# Designing a minibinder against ScpB

The target is the bacterial SMC-Scp complex subunit ScpB.

Target sequence: MGKMNLKSQIEAILFAVPEPVSPGRIAGVLGIKPDEVRRIVSLLNQEYREQERPYIIKEVSGGFIMYTLPEYGDIIAGVLGKKYTKLSRASMVTLAIIAYKQPVPKSEIDRIRGVDSQASIQTLLEADLIKVVGRGEGIGHPYLYGTTKKFLEIFKLKSLKDLPPINDEDSPLFSAGRDNLSQEG

Starting binder sequence: MSISKVELFLYILIFSYILFKNGGGGSSEDEERLFSIMDRFFDIEDDDDNEEELEELMEELIELRKAVRQ

The two are predicted to dock like this:
Amino acid sequence: MGKMNLKSQIEAILFAVPEPVSPGRIAGVLGIKPDEVRRIVSLLNQEYREQERPYIIKEVSGGFIMYTLPEYGDIIAGVLGKKYTKLSRASMVTLAIIAYKQPVPKSEIDRIRGVDSQASIQTLLEADLIKVVGRGEGIGHPYLYGTTKKFLEIFKLKSLKDLPPINDEDSPLFSAGRDNLSQEG
Amino acid sequence: MSISKVELFLYILIFSYILFKNGGGGSSEDEERLFSIMDRFFDIEDDDDNEEELEELMEELIELRKAVRQ
Repeated sequence: MGKMNLKSQIEAILFAVPEPVSPGRIAGVLGIKPDEVRRIVSLLNQEYREQERPYIIKEVSGGFIMYTLPEYGDIIAGVLGKKYTKLSRASMVTLAIIAYKQPVPKSEIDRIRGVDSQASIQTLLEADLIKVVGRGEGIGHPYLYGTTKKFLEIFKLKSLKDLPPINDEDSPLFSAGRDNLSQEG
Repeated sequence: MSISKVELFLYILIFSYILFKNGGGGSSEDEERLFSIMDRFFDIEDDDDNEEELEELMEELIELRKAVRQ
């Protein structure tokens, strides 16, 4: 057995576990305090930057996870022979609606598209780009769809907050030129 | 301008939502142009020599956005 090296042990855990791991869980396994885990993660990230390593440890949903830096995404996708399945025209539009309107039921997707979305939703579910995220409060309690972790990974997004915002010039013509009308319920 | 495939994909998604939101799709010609851009986007290979193709598609997307706004 090699000598105990907390930095290497924490790095190994975060390298091997593909999901966020809480500082408390890491601390419990290693017999140290969570604050020491956070300190060591900070030191690891500083070393990664100084050594120009291609990854960083981020805190997501209360846990630590190792990500590659965004600029390496294309070469990694090239090696893996994947990034996303080629999507039909219908699936692209459906995905766009879900990304920006989630959580959203099929009926709303259909209304925006003007056509039935069952096939495109099924395609996106099978591609693991969307998932059921809940049920609506309306009549029939319809399933609500949202994007998956795979969607975030393909687009190199840390969270849905990193989706580009939609500005107001693409709103229906009737909202153009208004000021202070955000109070309409 | 230099654009990555991921960035272009996000812009295609944004414009797709904009075009279809609340029936704002304009004409079937605008939809066909968007669909043509989508089909060609997926045909671009994820390798190191796609920069010109990506820039061409981005310029087409920008021109389509301008046409729809008029």

All structures and binding effects described here come from computation, not from measurement.

## Around target K86, R89 and V93

The first variant is F35E+F42E, in the binder's second helix. In the starting design, our baseline, F35 rests against target R89, and F42 against target Y84, K86, L87 and M92. Against the target, F35E+F42E makes for a far worse predicted binder. No reliable bound arrangement emerges. Glutamate might seem a natural partner for arginine and lysine, but the loss of both rings probably removes nonpolar surface that charge cannot replace.

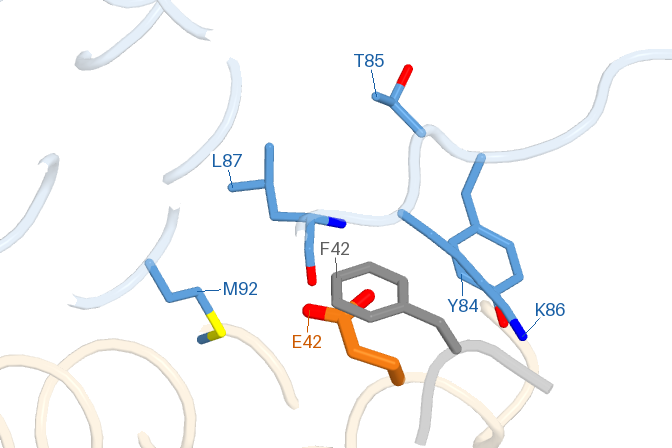
F42E beside target Y84, K86, L87 and M92, with the old side chain gray, the new one orange and target residues blue. Here and below, any dashes link polar atoms that lie close in one sampled model; the description keeps to bonds found in a majority of the models.

Next comes F20Y+D43E. F20, in the first helix, touches target V93, while D43, in the second, forms a salt bridge with target K86. The binder with F20Y+D43E should bind about as avidly as the baseline, which stays. Y20 still meets V93, but E43 has no lasting partner, suggesting that this salt bridge contributes little.

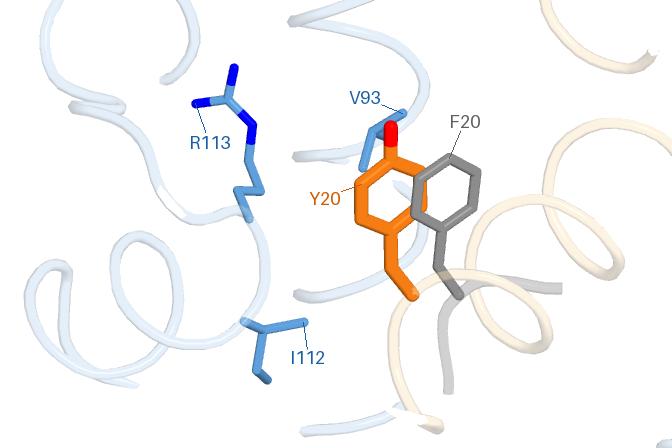
F20Y with target V93, I112 and R113.

M38Y+F42M+R65Y alters M38, which lies against target R89 and M92, along with F42 on the Y84 patch and R65, a third-helix residue with no stable target contact. Predicted affinity improves, and this variant becomes the baseline. Y38 keeps methionine's partners and hydrogen-bonds to the backbone of target L87. M42 touches target T85 and K86, and Y65 reaches target L173 and F174. Elsewhere, binder Y11 gains target P172 and F35 gains M92 and V93, although D43 loses its salt bridge. The tyrosines plausibly add an anchor and extend the nonpolar interface, but no single mutation can take the credit.

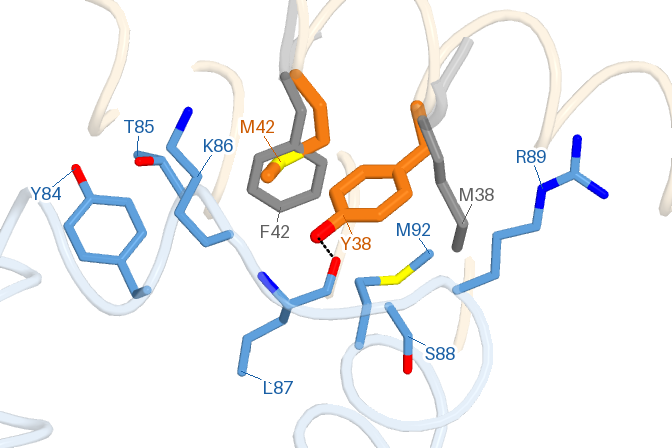
F42M and M38Y near target K86, L87, R89 and M92, with the old binder laid onto the new pose.

## The first and third helices

In I12K+R69H, the original I12 contacts target M92, while R69, in the third helix, leans on target F174 near the like-charged R178. Under I12K+R69H, predicted affinity drops sharply, and the model finds no convincing complex. A likely cause is lysine's charge in a nonpolar contact, since burying a charge means stripping away its water. This variant alone cannot clear H69.

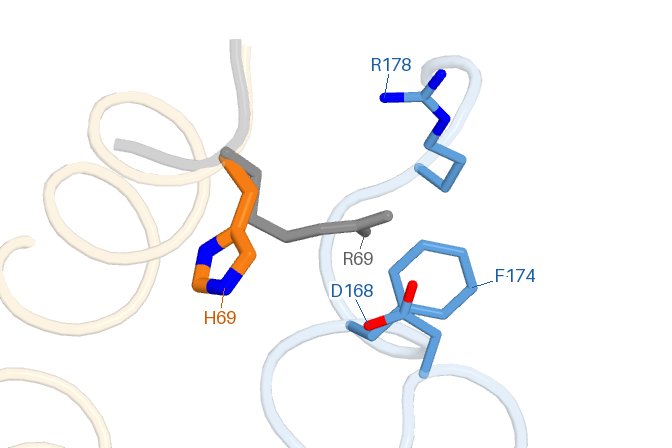
R69H near target D168, F174 and R178, with the variant laid onto the earlier design's pose.

F15Y+L61K changes two neighbors of target L173: binder F15 grazes it, and L61 sits against it. Against the target, the pair makes for a much worse binder in the prediction, with no trustworthy pose. Both mutations bring polarity toward a leucine, which cannot hydrogen-bond through its side chain. They may also disturb packing between the binder's own helices.

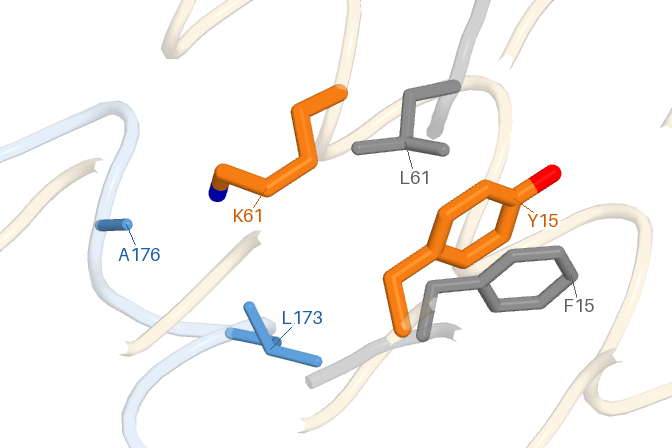
L61K and F15Y with target L173 and A176.

L10I stands alone, at a first-helix leucine that contacts target F155 and P164. The binder with L10I should bind less avidly than the baseline. I10 touches the same residues, so the contacts do not explain the decline. Isoleucine branches closer to the backbone, which may fit less snugly or suit the helix less well.

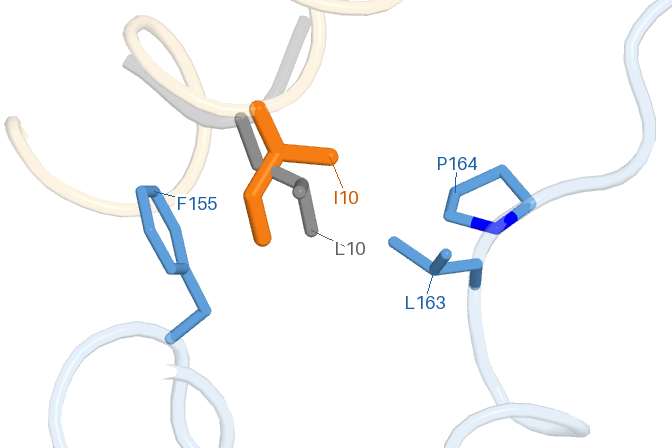
L10I with target F155, L163 and P164.

Y17E+Y38W+Y65R replaces a tyrosine in each helix. Y17 nestles among target A96, I97, Y100, K101 and I166, Y38 bonds to the target's L87 backbone, and Y65 covers target L173 and F174. Predicted affinity is greatly reduced, and no dependable complex remains. Glutamate in the largely nonpolar site of Y17 is a strong suspect, but tryptophan also removes the hydroxyl at 38, and arginine undoes the aromatic contact at 65.

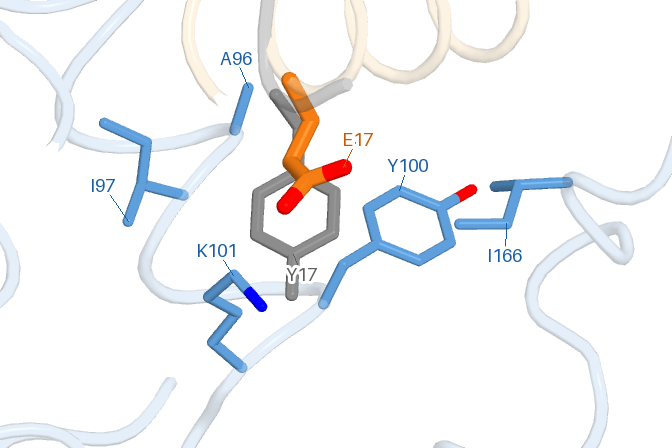
Y17E among target A96, I97, Y100, K101 and I166.

## Beside target F155 and P164

V6E changes a valine near the start of the first helix that touches target F155. Under V6E, predicted affinity moves upward, and the mutation joins the baseline. E6 keeps F155, adds contact with target Y84 including a backbone hydrogen bond, and forms a salt bridge with target K156. The gain belongs to this mutation, probably because an acid at the interface rim can meet a lysine while staying partly in water. Only contact with K156 persists in later models, so the finer details are uncertain.

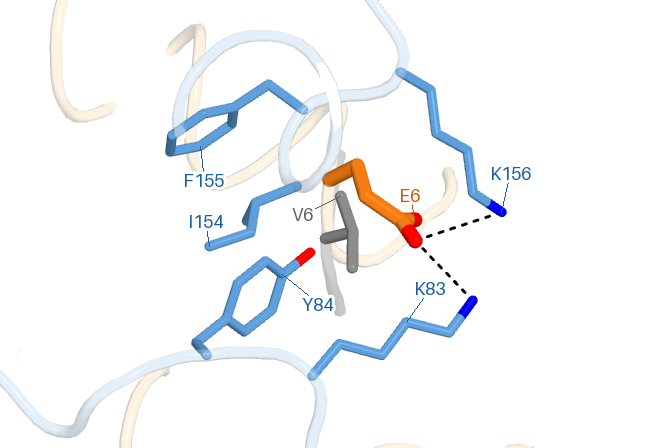
V6E with target Y84, F155 and K156.

I14A+E32D shortens two side chains: I14 lies against target Y100 and P164, and E32, in the second helix, pairs with target R89. Against the target, I14A+E32D makes for a better predicted binder, and both mutations are carried forward. A14 still reaches Y100 and P164, whereas D32 has no consistent target contact. Alanine favors helices and may relieve crowding, but the contacts show no obvious gain, and the two effects cannot be separated.

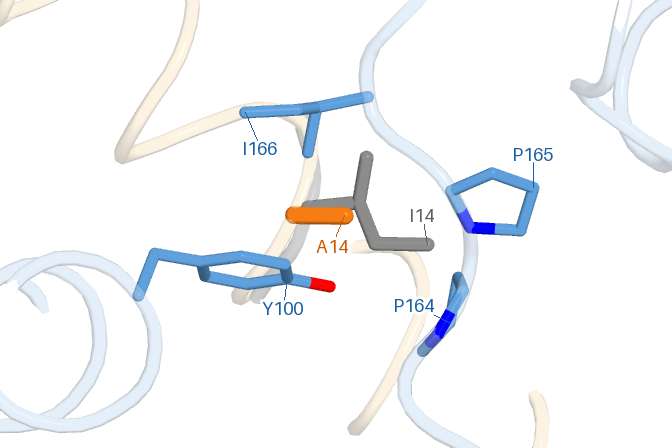
I14A with target Y100, P164 and I166.

## The aromatic contacts and their neighbors

In M1Q+Y11L+Y38K, the terminal M1 has no regular partner, Y11 contacts target P164, P172 and L173, and Y38 touches target R89 and M92 while bonding to the L87 backbone. This binder should bind less avidly than the baseline. L11 retains its partners, and K38 keeps the hydrogen bond and M92 but loses R89. Nearby contacts shift too, with binder L13 leaving target F155. A lysine beside R89 may be repelled where a ring could lie flat, though L11 could share the blame.

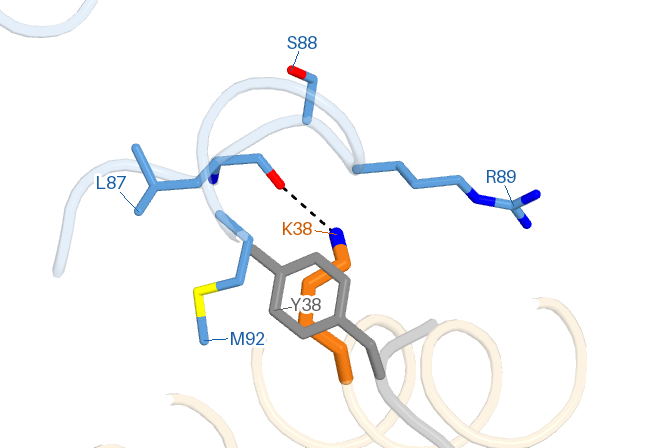
Y38K with target L87, R89 and M92.

F20M+K21N alters F20, on target V93, and its neighbor K21, which only brushes target I112 and I166. Predicted affinity is reduced. M20 touches V93 and additionally target R113, N21 just skims I112, and binder S16 picks up target M92. Additional contacts evidently need not help. A flexible methionine may cover V93 less well than a ring, or asparagine may weaken the helix end.

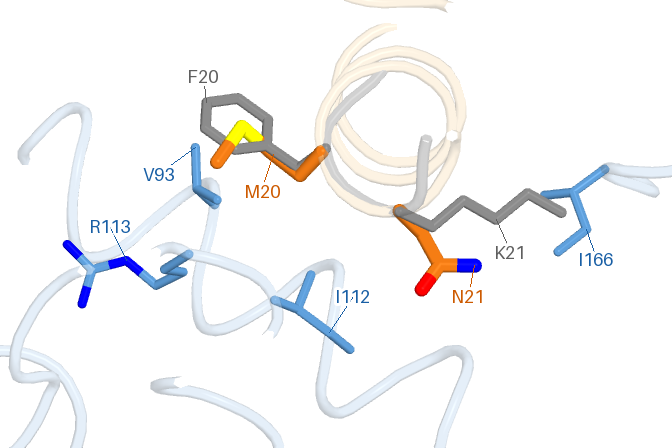
F20M and K21N with target V93, I112, R113 and I166.

Y11H+Y17F+S36D involves Y11 on target P164, P172 and L173, Y17 in its site beside target Y100, and S36, a second-helix residue without a lasting target contact. Under these mutations, predicted affinity hardly moves, and the baseline is kept. F17 preserves all of tyrosine's partners, suggesting that the ring matters more than the hydroxyl. H11 holds the prolines but releases L173, which binder F15 now meets. D36 remains unengaged.

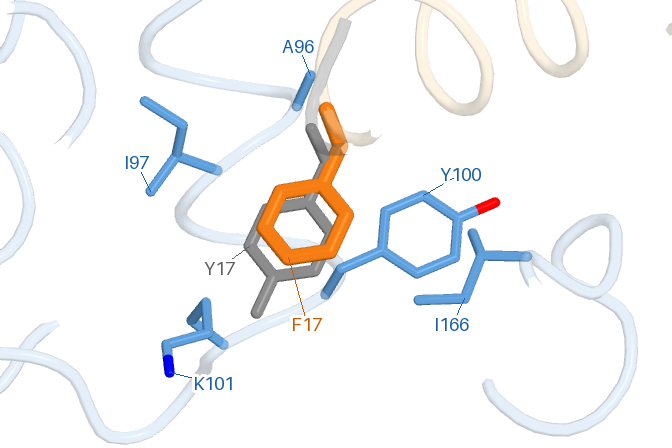
Y17F among target A96, I97, Y100, K101 and I166.

In E6Y+F20I+E59I, E6 starts against target K156, F20 against target V93, and E59, in the third helix, without a stable partner. Against the target, this combination makes for a far worse predicted binder. Y6 still touches K156 but offers no negative charge, I20 spreads onto target I97, I112 and R113, and I59 stays unengaged. Binder Y38 and D39 both lose target R89, while D32 gains a salt bridge to it. The missing acid and a shifted fit around R89 are both plausible causes.

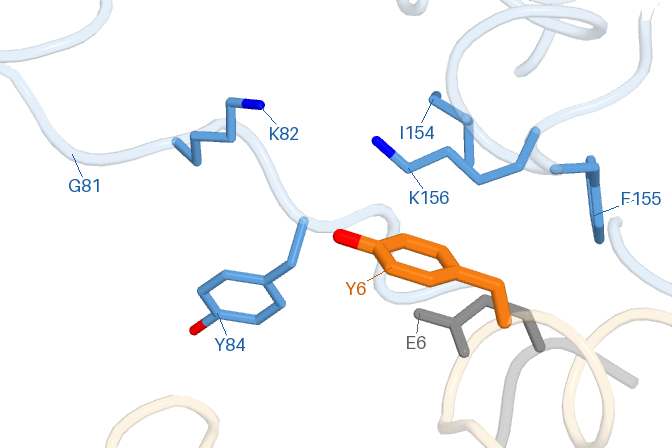
E6Y with target Y84, F155 and K156.

## The central pocket and the periphery

L13V+F35D+I62F changes L13, which fits among target M92, A96, F151 and F155, together with F35, on target R89, M92 and V93, and I62, on target L173. The resulting binder should bind much less avidly than the baseline. V13 reaches only A96. D35 forms a salt bridge with R89 but gives up M92 and V93, while binder Y38 and D39 lose R89. F62 adds target L181. Lost nonpolar packing at 13 and 35 probably outweighs the new contacts.

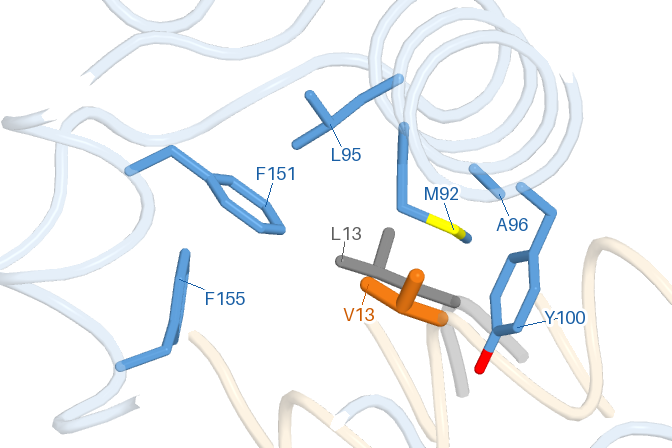
L13V among target M92, A96, F151 and F155.

R69T replaces an arginine that, in this baseline, forms a salt bridge with target D168 and touches F174. Predicted affinity is essentially unchanged, so R69 stays. T69 makes no persistent contact, binder Y65 loses a hydrogen bond to D168, and I62 gains F174. These peripheral polar contacts seem dispensable, which points toward I12K as the main problem in I12K+R69H.

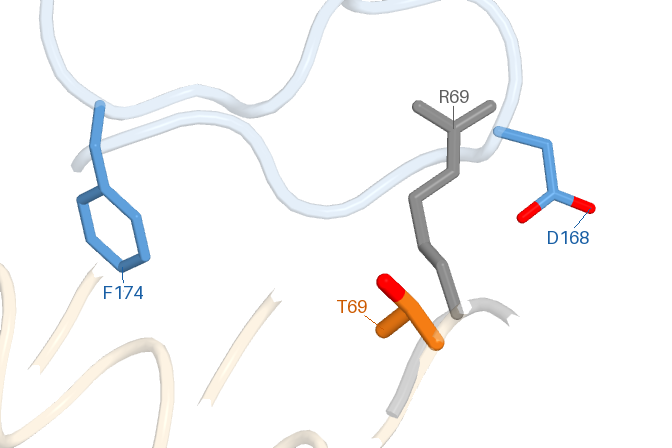
R69T with target D168 and F174.

D48P falls in a binder loop, where the aspartate has no sustained target contact. Under D48P, predicted affinity stays about level, and the mutation is not adopted. P48 likewise has no partner, and the loop apparently tolerates proline's restricted backbone.

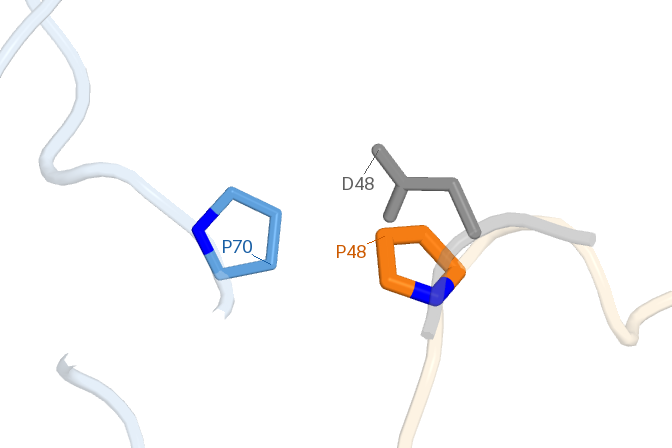
D48P with target P70, the old binder laid onto the new pose.

L13E+I62V+K66R alters L13 in its pocket by target F151 and F155, I62 on target L173, and K66, which lightly touches target S182. Against the target, this makes for a far worse predicted binder, with no credible bound pose. The mutations at 62 and 66 are conservative, so a charge in the nonpolar pocket is the likeliest cause, although neither variant at 13 isolates that position.

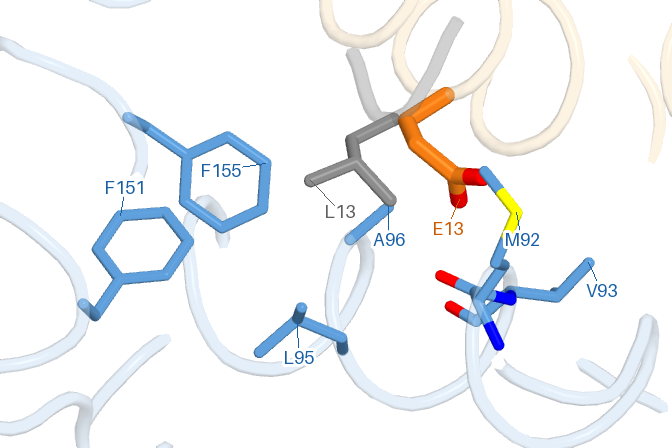
L13E among target M92, A96, F151 and F155.

## What ScpB wants from a binder

The best design carries V6E+I14A+E32D+M38Y+F42M+R65Y. It is predicted to bind far better than the starting design, with a confidently modelled interface.

Final binder sequence: MSISKEELFLYILAFSYILFKNGGGGSSEDEDRLFSIYDRFMDIEDDDDNEEELEELMEELIELYKAVRQ

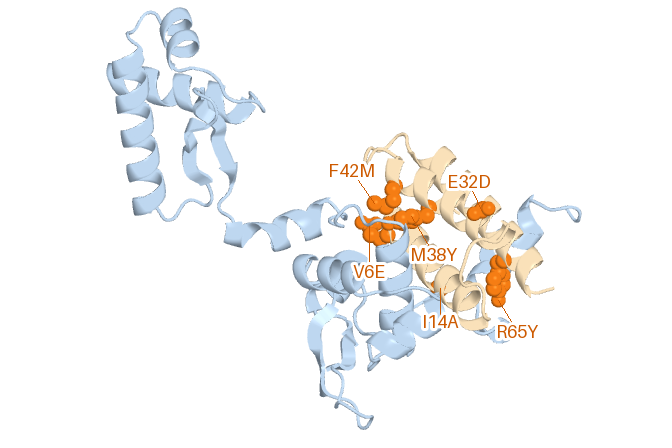
The whole final complex, with the target pale blue, the binder pale orange and side chains that differ from the start as orange spheres.

The predictions favor a nonpolar first helix at the center. That means leucine at 10 against target F155 and P164, isoleucine at 12 against M92, leucine at 13 in the pocket lined by M92, A96, F151 and F155, and an aromatic ring at 17 beside I97 and Y100. Alanine suffices at 14, a ring suits 20 over target V93, and glutamate is favored at 6, near target K156.

On the flanks, the models favor F35 and Y38 over target R89 and M92, with Y38 bonding to the L87 backbone and methionine acceptable at 42. Binder Y11, M58, I62 and Y65 supply nonpolar cover for target L173. Most of these preferences are inferred from combined mutations, while those at 6 and 10 rest on single ones.

The predictions argue against charges at binder positions 12, 13, 17 and 35, against shrinking L13, and against swapping L10 for isoleucine. Salt bridges from binder positions 32, 43 and 69 appear expendable, so the computed results favor preserving close nonpolar packing and reserving charge for the rim.